The target is a DUF4262 domain-containing protein from Actinomadura.

Target sequence: MTEPVRINCACLLHRRKWTGEPEVDDIVKQVISRRWTIVRNDRPACSFTVGQWHTFTSPEFVICGLPRPESHDALRAAVIAMGHDLPALDEVDTELTSLKVKTVKVHGSWHGSPPLRVARAFYDGRLPEYRQLMWAEGAAGFPGDEGFDERLVERQPNLAVPRPDHPECAWTTPP

Starting binder sequence: NYDNEPMFANEEDFRLFLELEGFTEEQQEQILKYAEKNGISQGEMASMIEEMDDDEKKEFLKKVQ

Co-folded model of the target and the binder:
């Protein structure tokens, strides 16, 4: 017998447990009133969903290295595609451009990382599955692809790589 | 931010929303009675409240008394 996915999530809402921290309490407000939300961390640049697991029993998404508007557009597109059981998303139109995208499972070693702190607080220390929405412009490719322009490695991490094994970057270091 | 209108699974979640907006238990009761009396759904009420600053909340509380 495999370990079952918990029927109810162990988040602050289900455990009726509050931190008193305004940033986390705001997430609670957004999830109880709007089912899910996007949280932005500017340094390092990282945006992620909170509430997909709580509300829908669905994986959460994270995207790194893009400005806030582009991140928002990409995350919303990924959530919509998942909610409609569409084929794997491979492109997203943002306000400014089209981006190639793909998803990878975030290795659990990133769950303790500083950018995901408020998601971790909402889920009471135990994050659900997160998927990274990787992006690429033009022919640059994705992190980890053969021929990837190494100058762009500083623009986006590969969260599928265990954090201890990841080259040092903005996402591996404390702010 | 998801663009849907606020909607609560139950009254407890709406009361929690009000608590997180800074309203006391007494004020929460006043708001609940006001919403029921005026046919305002909890989602509509939340939509109004989340746009209020502190001064607007003070004026609102006078109205719900």
């Amino acid at each position: 017998m495999t370990e079952p996915v918990r029927i109810n999530c162990a988040c602050l809402l289900h455990r009726r447990k509050w931190t008193g921290e305004p940033e986390v309490d705001d997430i609670v407000k957004q999830v109880i009133s709007r089912r899910w939300t996007i949280v932005r961390n500017d340094r390092p640049a990282c945006s992620f969903t909170v509430g997909q697991w709580h509300t829908f029993t669905s994986p959460e998404f994270v995207i790194c290295g893009l400005p806030r508007p582009e991140s928002h557009d990409a995350l919303r597109a990924a959530v919509i595609a998942m909610g409609h059981d569409l084929p794997a998303l491979d492109e997203v139109d943002t306000e400014l451009t089209s981006l190639k995208v793909k998803t990878v499972k975030v290795h659990g070693s990133w769950h303790g990382s500083p950018p995901l702190r408020v998601a971790r607080a909402f889920y009471d220390g135990r994050l659900p599955e997160y998927r990274q929405l990787m992006w690429a412009e033009g022919a640059a490719g994705f992190p980890g692809d053969e021929g990837f322009d190494e100058r762009l490695v500083e623009r986006q991490p590969n969260l599928a790589v265990p954090r201890p094994d990841h080259p040092e970057c903005a996402w591996t270091t404390p702010p | 931010n998801y663009d849907n209108e606020p909607m609560f699974a139950n009254e407890e979640d709406f009361r929690l929303f009000l608590e997180l907006e800074g309203f006391t238990e007494e004020q929460q009761e006043q708001i609940l009675k006001y919403a029921e009396k005026n046919g305002i759904s909890q989602g509509e009420m939340a939509s109004m409240i989340e746009e209020m600053d502190d001064d607007e909340k003070k004026e609102f509380l006078k109205k719900v008394q």

Every structure here, and every gain, loss or lack of change in binding, is computed rather than measured.

## Variant 1: F8H and E12S

The binder's loop residue Phe8 rests against target Ile32 and Ser33, while its Glu12, in helix 1, forms a salt bridge with target Arg16. What do F8H and E12S do?

Prediction: The pair is predicted to diminish binding and is dropped. His8 finds no stable contact, and Ser12 offers Arg16 only a hydrogen bond. The binder shifts, losing links to target Arg76 and Arg34 while gaining others at Ile32 and Ser33. Either edit could be responsible.

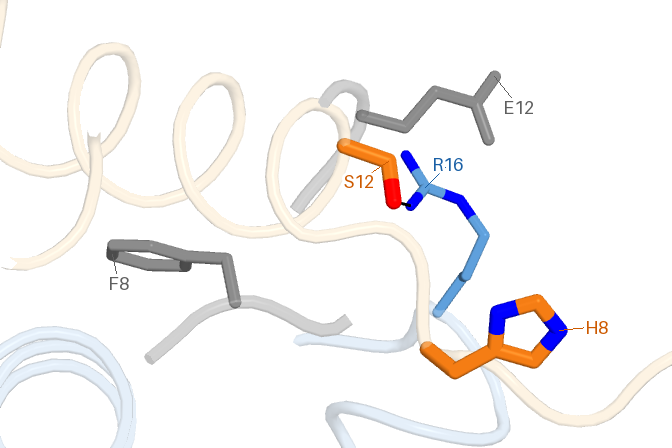
F8H and E12S near target Arg16, with the old binder overlaid on the new pose; old side chains are gray, new ones orange and target residues blue. Each close-up shows one of several predicted models, with close polar atoms joined by dashes; only those that persist from model to model count as bonds in the text.

## Variant 2: M7I

Met7, in the same binder loop, shares a backbone hydrogen bond with target Ser33. How does M7I fare?

Prediction: Predicted affinity is lower, so Met7 stays. Ile7 keeps the backbone bond, but binder Asn4 no longer leans on target Arg34. A branched side chain may suit this loop poorly, though the contacts give no clear cause.

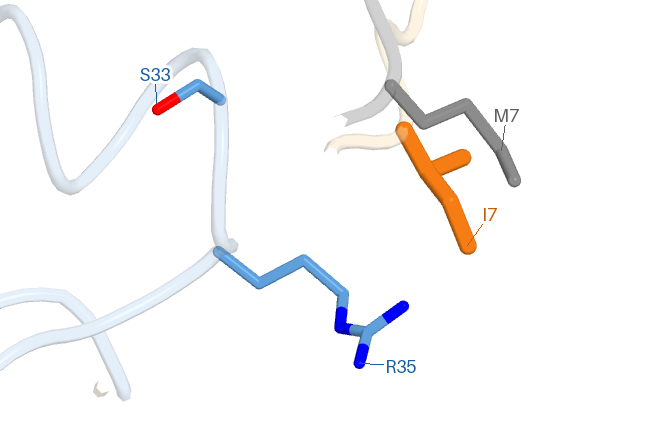
M7I beside target Ser33 and Arg35.

## Variant 3: D3N and F17W

The binder's loop residue Asp3 forms a salt bridge with target Arg76, and its Phe17, in helix 1, lies against target Lys29. What follows from D3N with F17W?

Prediction: Modelled binding is about the same, and neither edit is kept. Asn3 loses the salt bridge, while Trp17 still meets Lys29. The effects may both be small, or they may cancel.

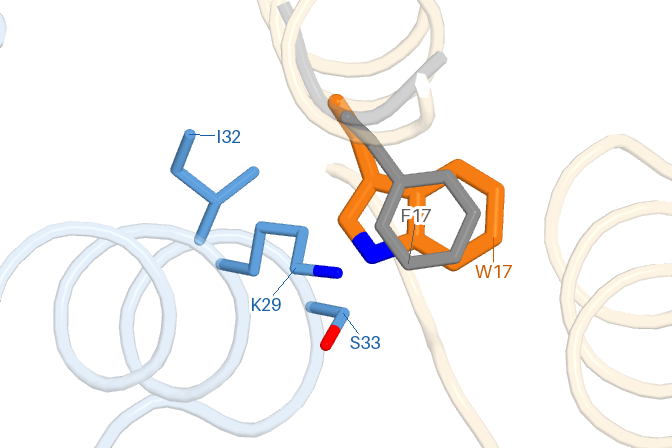
F17W with target Lys29, Ile32 and Ser33.

## Variant 4: Y2S

Near the binder's N-terminus, Tyr2 only grazes target Trp36. Does Y2S matter?

Prediction: Predicted affinity hardly moves, and Tyr2 remains. Ser2 brushes target Arg34, and binder Asp3 loses its salt bridge. In this design, the tip of the chain seems to contribute little.

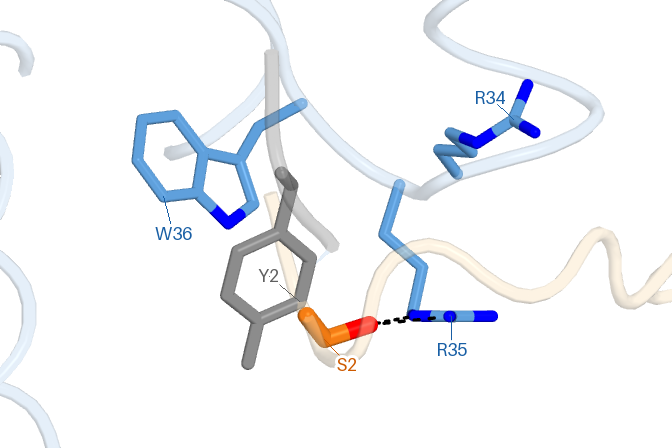
Y2S near target Arg34, Arg35 and Trp36, with the old binder overlaid on the new pose.

## Variant 5: M7S

Binder Met7 holds target Ser33 through its backbone alone. What does M7S bring?

Prediction: This edit is predicted to boost binding and enters the working design. Ser7 keeps the Ser33 bond and adds hydrogen bonds to target Arg35 from both backbone and side chain. The small hydroxyl group probably suits that arginine better than methionine does, outweighing the loss of binder Glu12's salt bridge.

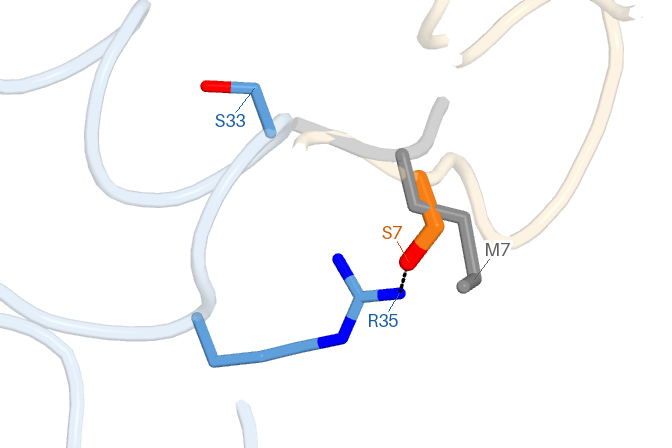
M7S beside target Ser33 and Arg35.

## Variant 6: N4G and F17W

The binder's loop residue Asn4 lies against target Arg34 and hydrogen-bonds to it through the backbone. Binder Phe17 now touches target Lys29 and Ser33. What happens with N4G and F17W?

Prediction: Predicted affinity is higher, and both edits join the working design. Gly4 retains the backbone bond, Trp17 rests on Lys29, and binder Tyr2 settles against target Trp36, Thr37 and Ile38. Glycine's flexibility may let the loop lie closer, but neither edit is tested alone.

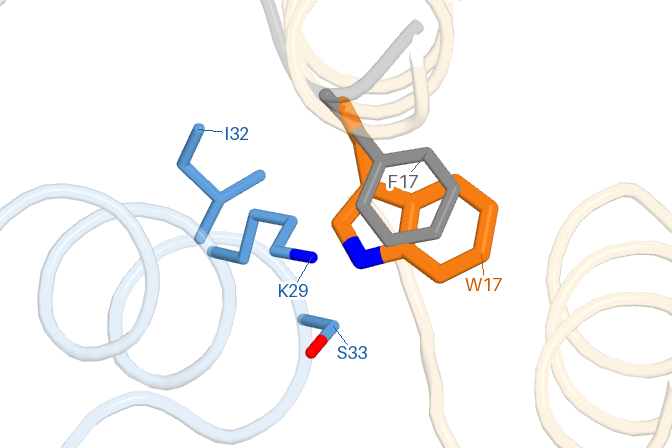
F17W with target Lys29, Ile32 and Ser33.

## Variant 7: E5P and E44D

The binder's loop residue Glu5 skims target Ser33 and Arg34, while its Glu44, in helix 3, has no lasting contact. What is the effect of E5P with E44D?

Prediction: Computed binding is essentially unchanged, and the pair is set aside. Pro5 and Asp44 are as peripheral as the residues they replace, which probably explains the tolerance.

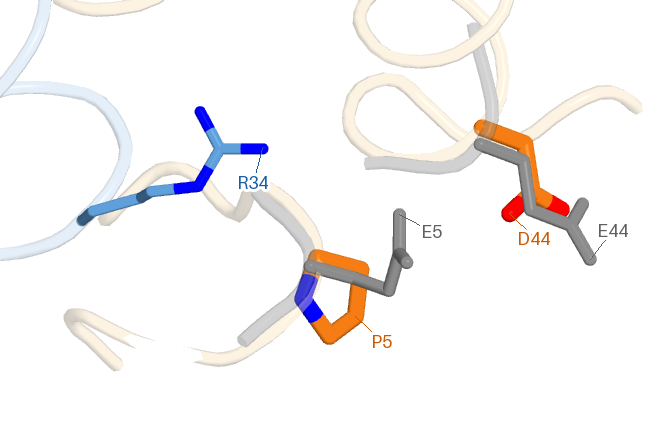
E5P and E44D, with target Arg34.

## Variant 8: E21V and E50K

Binder Glu21, in helix 1, and Glu50, in helix 3, form salt bridges with target Lys29 and Arg34, respectively. How do E21V and E50K fare?

Prediction: Predicted affinity is far lower, so both glutamates stay. Val21 scarcely reaches Lys29, and Lys50 puts a positive charge beside Arg34. Lost attraction and added repulsion are the likely causes, though each edit's share is unknown.

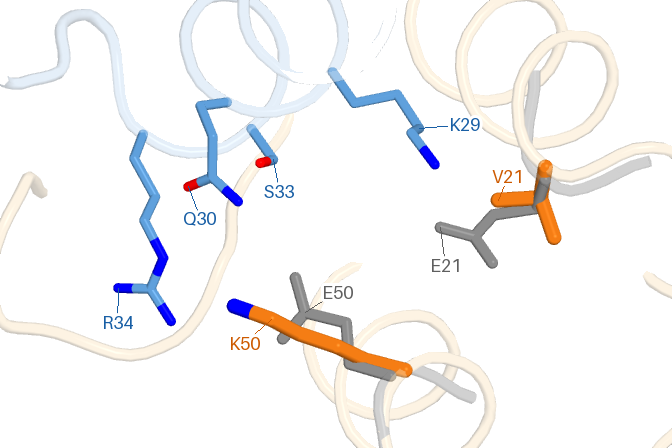
E21V and E50K with target Lys29, Gln30, Ser33 and Arg34.

## Variant 9: E21D

Binder Glu21 lies along target Lys29 and pairs with its charge. What if E21D shortens the side chain?

Prediction: Little change in binding is expected, and the working design keeps Glu21. Asp21 preserves both the contact and the salt bridge, suggesting that either acid has enough reach.

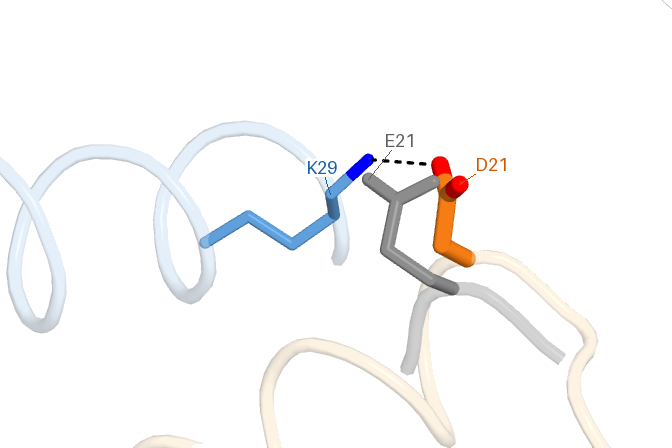
E21D beside target Lys29.

## Variant 10: L32V

Leu32, in the binder's helix 2, makes no consistent contact with the target. Does L32V have an effect?

Prediction: Predicted affinity stays level, and the edit is not adopted. Val32 also sits away from the interface, where a smaller hydrophobic residue appears to be tolerated.

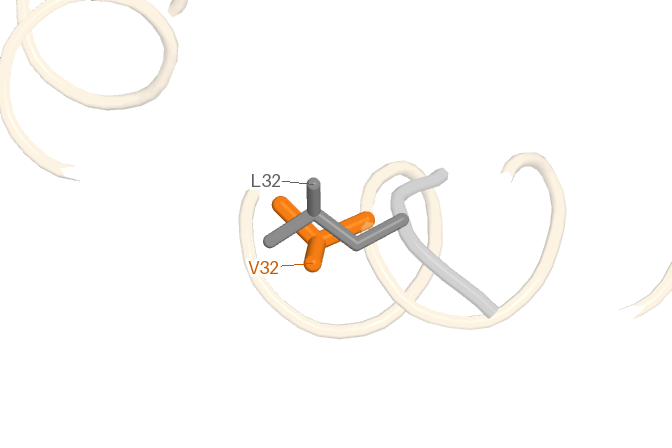
L32V, with no target residue near enough to draw.

## Variant 11: E12D and D13Q

In the working design, helix 1 residues Glu12 and Asp13 both form salt bridges with target Arg16, and Asp13 also touches target Ile32. What comes of E12D with D13Q?

Prediction: The pair leaves modelled binding much as it was and is not retained. Asp12 keeps a salt bridge, while Gln13 only brushes target Leu13 and Ile32. Binder Trp17 gains contact with Ile32. One acidic partner may be enough for Arg16.

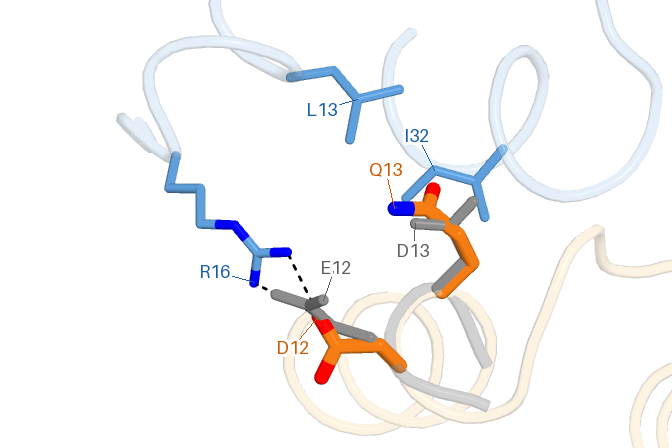
E12D and D13Q with target Leu13, Arg16 and Ile32.

## Variant 12: D13N

Binder Asp13 engages target Arg16 and Ile32. What happens when D13N removes its charge?

Prediction: Predicted affinity is similar, and Asp13 stays. Asn13 keeps the Ile32 contact without the salt bridge, and binder Tyr2 gains a hydrogen bond to target His72. The charge seems dispensable, at least with binder Glu12 nearby.

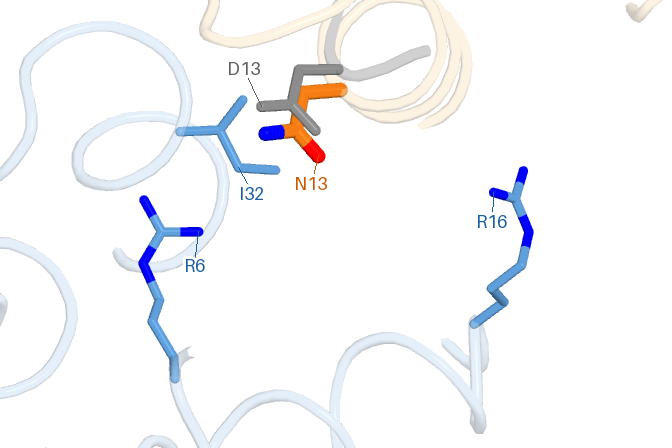
D13N with target Arg6, Arg16 and Ile32.

## Variant 13: S7H and L16Y

Binder Ser7 hydrogen-bonds to target Ser33 and Arg35. Binder Leu16, in helix 1, nestles against target Arg16, Trp18 and Ile32. What do S7H and L16Y do?

Prediction: Together they are predicted to diminish binding, and both are discarded. His7 keeps the backbone bonds but loses the side-chain bond to Arg35. Tyr16 gives up Trp18, reaching target Leu13, Val28 and the backbone of Lys17. The new contacts apparently fail to compensate, but the cost cannot be assigned to one edit.

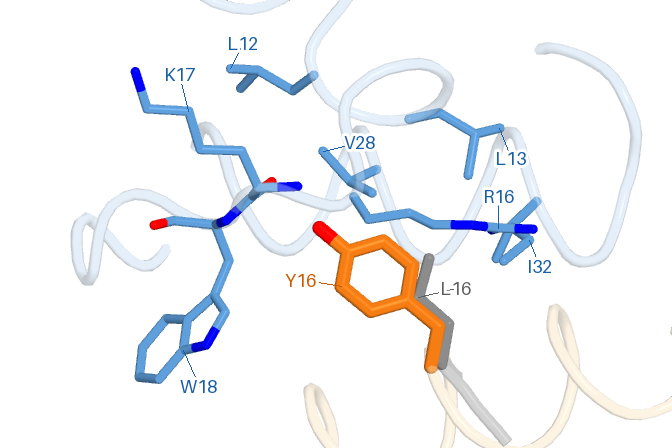
L16Y among target residues including Leu13, Arg16, Lys17, Trp18, Val28 and Ile32.

## Variant 14: E5P

Binder Glu5 makes only glancing contact with target Ser33 and Arg34. What does E5P do alone?

Prediction: No real change in binding is predicted, so Glu5 remains. Pro5 touches the same residues just as lightly, and the loop seems to accommodate its rigid ring.

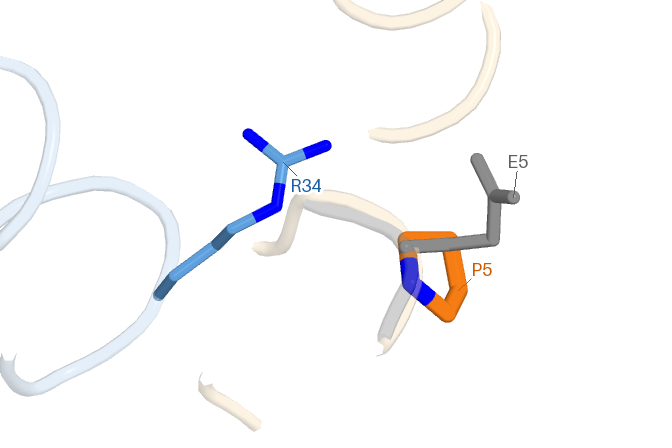
E5P near target Arg34.

## Variant 15: G4L and P6V

In the binder's loop, Gly4 bonds to target Arg34 through its backbone, and Pro6 rests against that same arginine. How do G4L and P6V fare?

Prediction: They are predicted to diminish binding sharply and are dropped. Leu4 keeps the bond and presses on target Arg34 and Trp36, while Val6 meets target Ser33 and Arg34. Binder Tyr2, however, loses Trp36. Leucine may displace it, or replacing glycine and proline may disfavor the loop's bound shape.

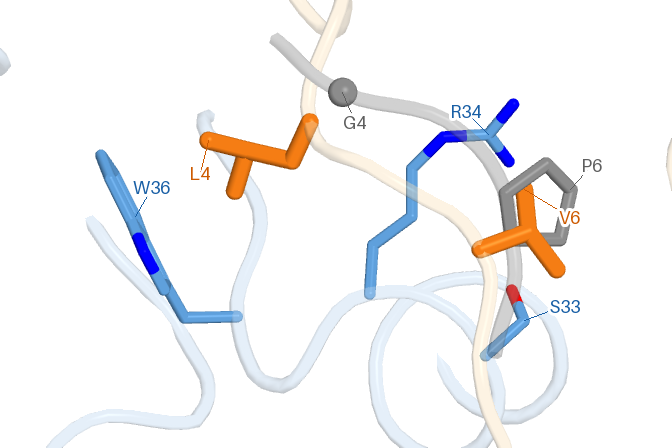
G4L and P6V with target Ser33, Arg34 and Trp36.

## Variant 16: N1Q and S7D

Binder Asn1 grazes target Arg34, Arg35, Trp36 and Phe56, while binder Ser7 bonds to target Ser33 and Arg35. What follows from N1Q with S7D?

Prediction: Predicted affinity is lower, leaving the working design as it is. Gln1 makes only faint contacts. Asp7 keeps the backbone bonds and forms a salt bridge with Arg35, so the contacts do not explain the decline.

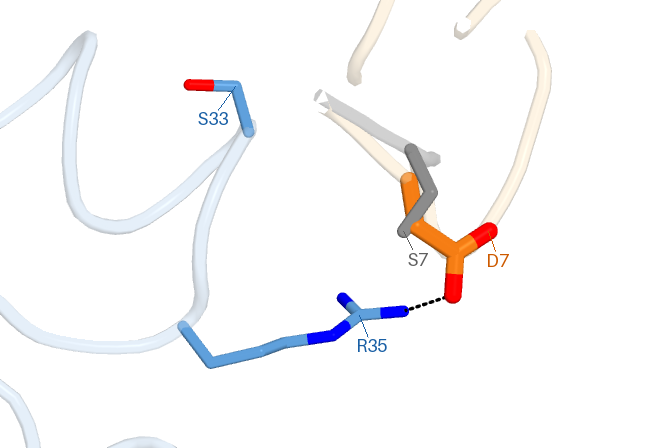
S7D beside target Ser33 and Arg35.

## Variant 17: E21Q and E50L

Binder Glu21 and Glu50 pair with the positive charges of target Lys29 and Arg34. What if E21Q and E50L make both positions neutral?

Prediction: Computed affinity is far lower, and the edits are rejected. The binder cannot be placed reliably, so its new contacts are unknown. The result suggests that removing both acids is costly even without adding a positive charge.

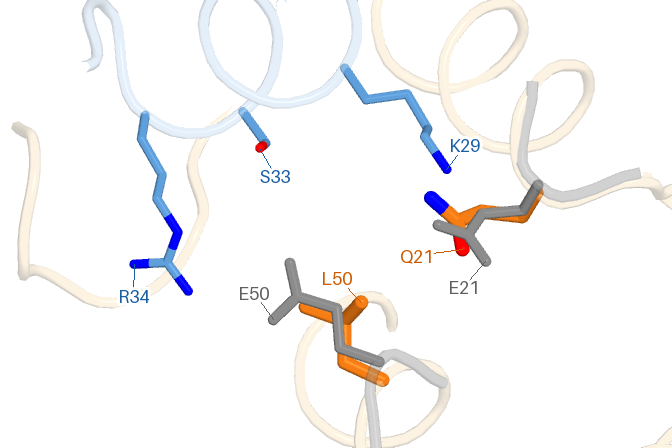
E21Q and E50L with target Lys29, Ser33 and Arg34.

## Variant 18: L20E

Leu20, in the binder's helix 1, sits among target Trp18, Asp25, Val28 and Lys29. What does L20E do?

Prediction: This single edit is predicted to diminish binding greatly, so Leu20 stays. Glu20 still touches Trp18 and Lys29, but loses Val28 and brings a negative charge close to Asp25. Repulsion and poorer hydrophobic contact probably both contribute.

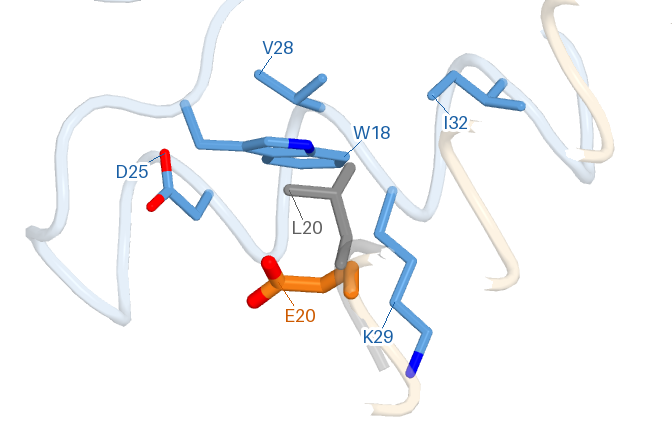
L20E among target Trp18, Asp25, Val28, Lys29 and Ile32.

## Variant 19: E19D

Glu19, also in the binder's helix 1, just reaches target Trp18. Does E19D matter?

Prediction: Expected binding is about the same, and Glu19 is retained. The shorter Asp19 has no stable contact, suggesting that the original one adds little.

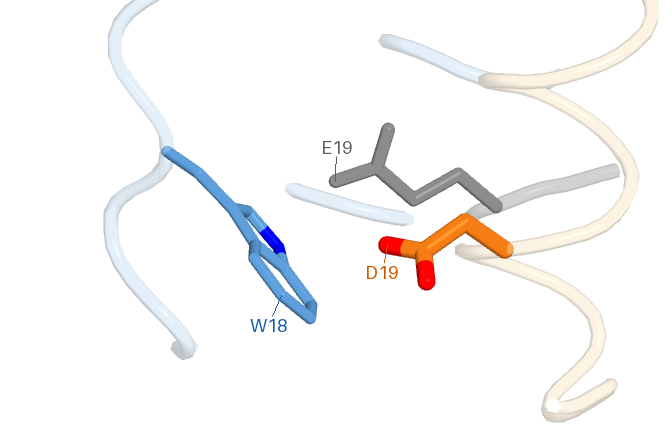
E19D near target Trp18.

## What the predictions favor

The best design overall is variant 6, which carries N4G, M7S and F17W. Its predicted affinity is far higher than that of the starting binder.

Final sequence: NYDGEPSFANEEDFRLWLELEGFTEEQQEQILKYAEKNGISQGEMASMIEEMDDDEKKEFLKKVQ

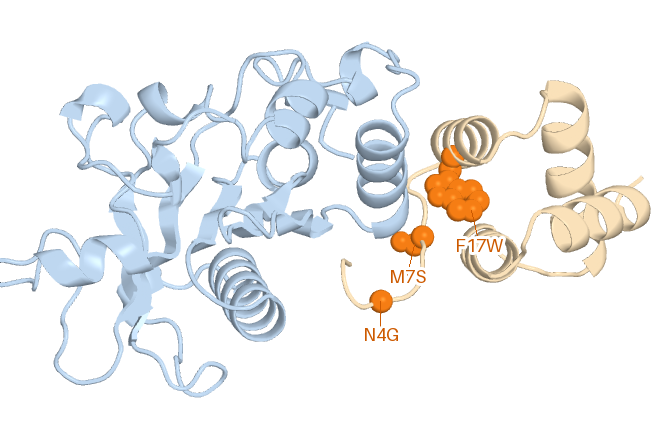
The final complex, with the target pale blue, the binder pale orange and the side chains that differ from the start as orange spheres.

The predictions favor a hydrophobic center, with binder Phe8, Leu16 and Leu20 covering the patch around target Trp18, Val28 and Ile32, and an aromatic residue at binder position 17 against target Lys29. The evidence is clearest for Leu20, where an acid should be avoided. Histidine at position 8 and tyrosine at 16 are also suspect, though each appears only in a paired edit.

Around that center, the predictions favor acids facing the target's positive charges. Binder position 21 accepts glutamate or aspartate opposite target Lys29, and binder Glu50 pairs with target Arg34; replacing both acids is strongly disfavored. An acid at binder position 12 appears sufficient for target Arg16.

The binder's N-terminal loop fares best with Gly4, Pro6 and Ser7, which follow target Ser33 through Arg35 while binder Tyr2 reaches target Trp36 through Ile38. The models favor keeping the glycine and proline together, and a small, neutral hydrogen-bonding side chain at position 7 over a bulky or charged one. Binder positions 5, 19, 32 and 44 contribute little contact and tolerate the replacements tried.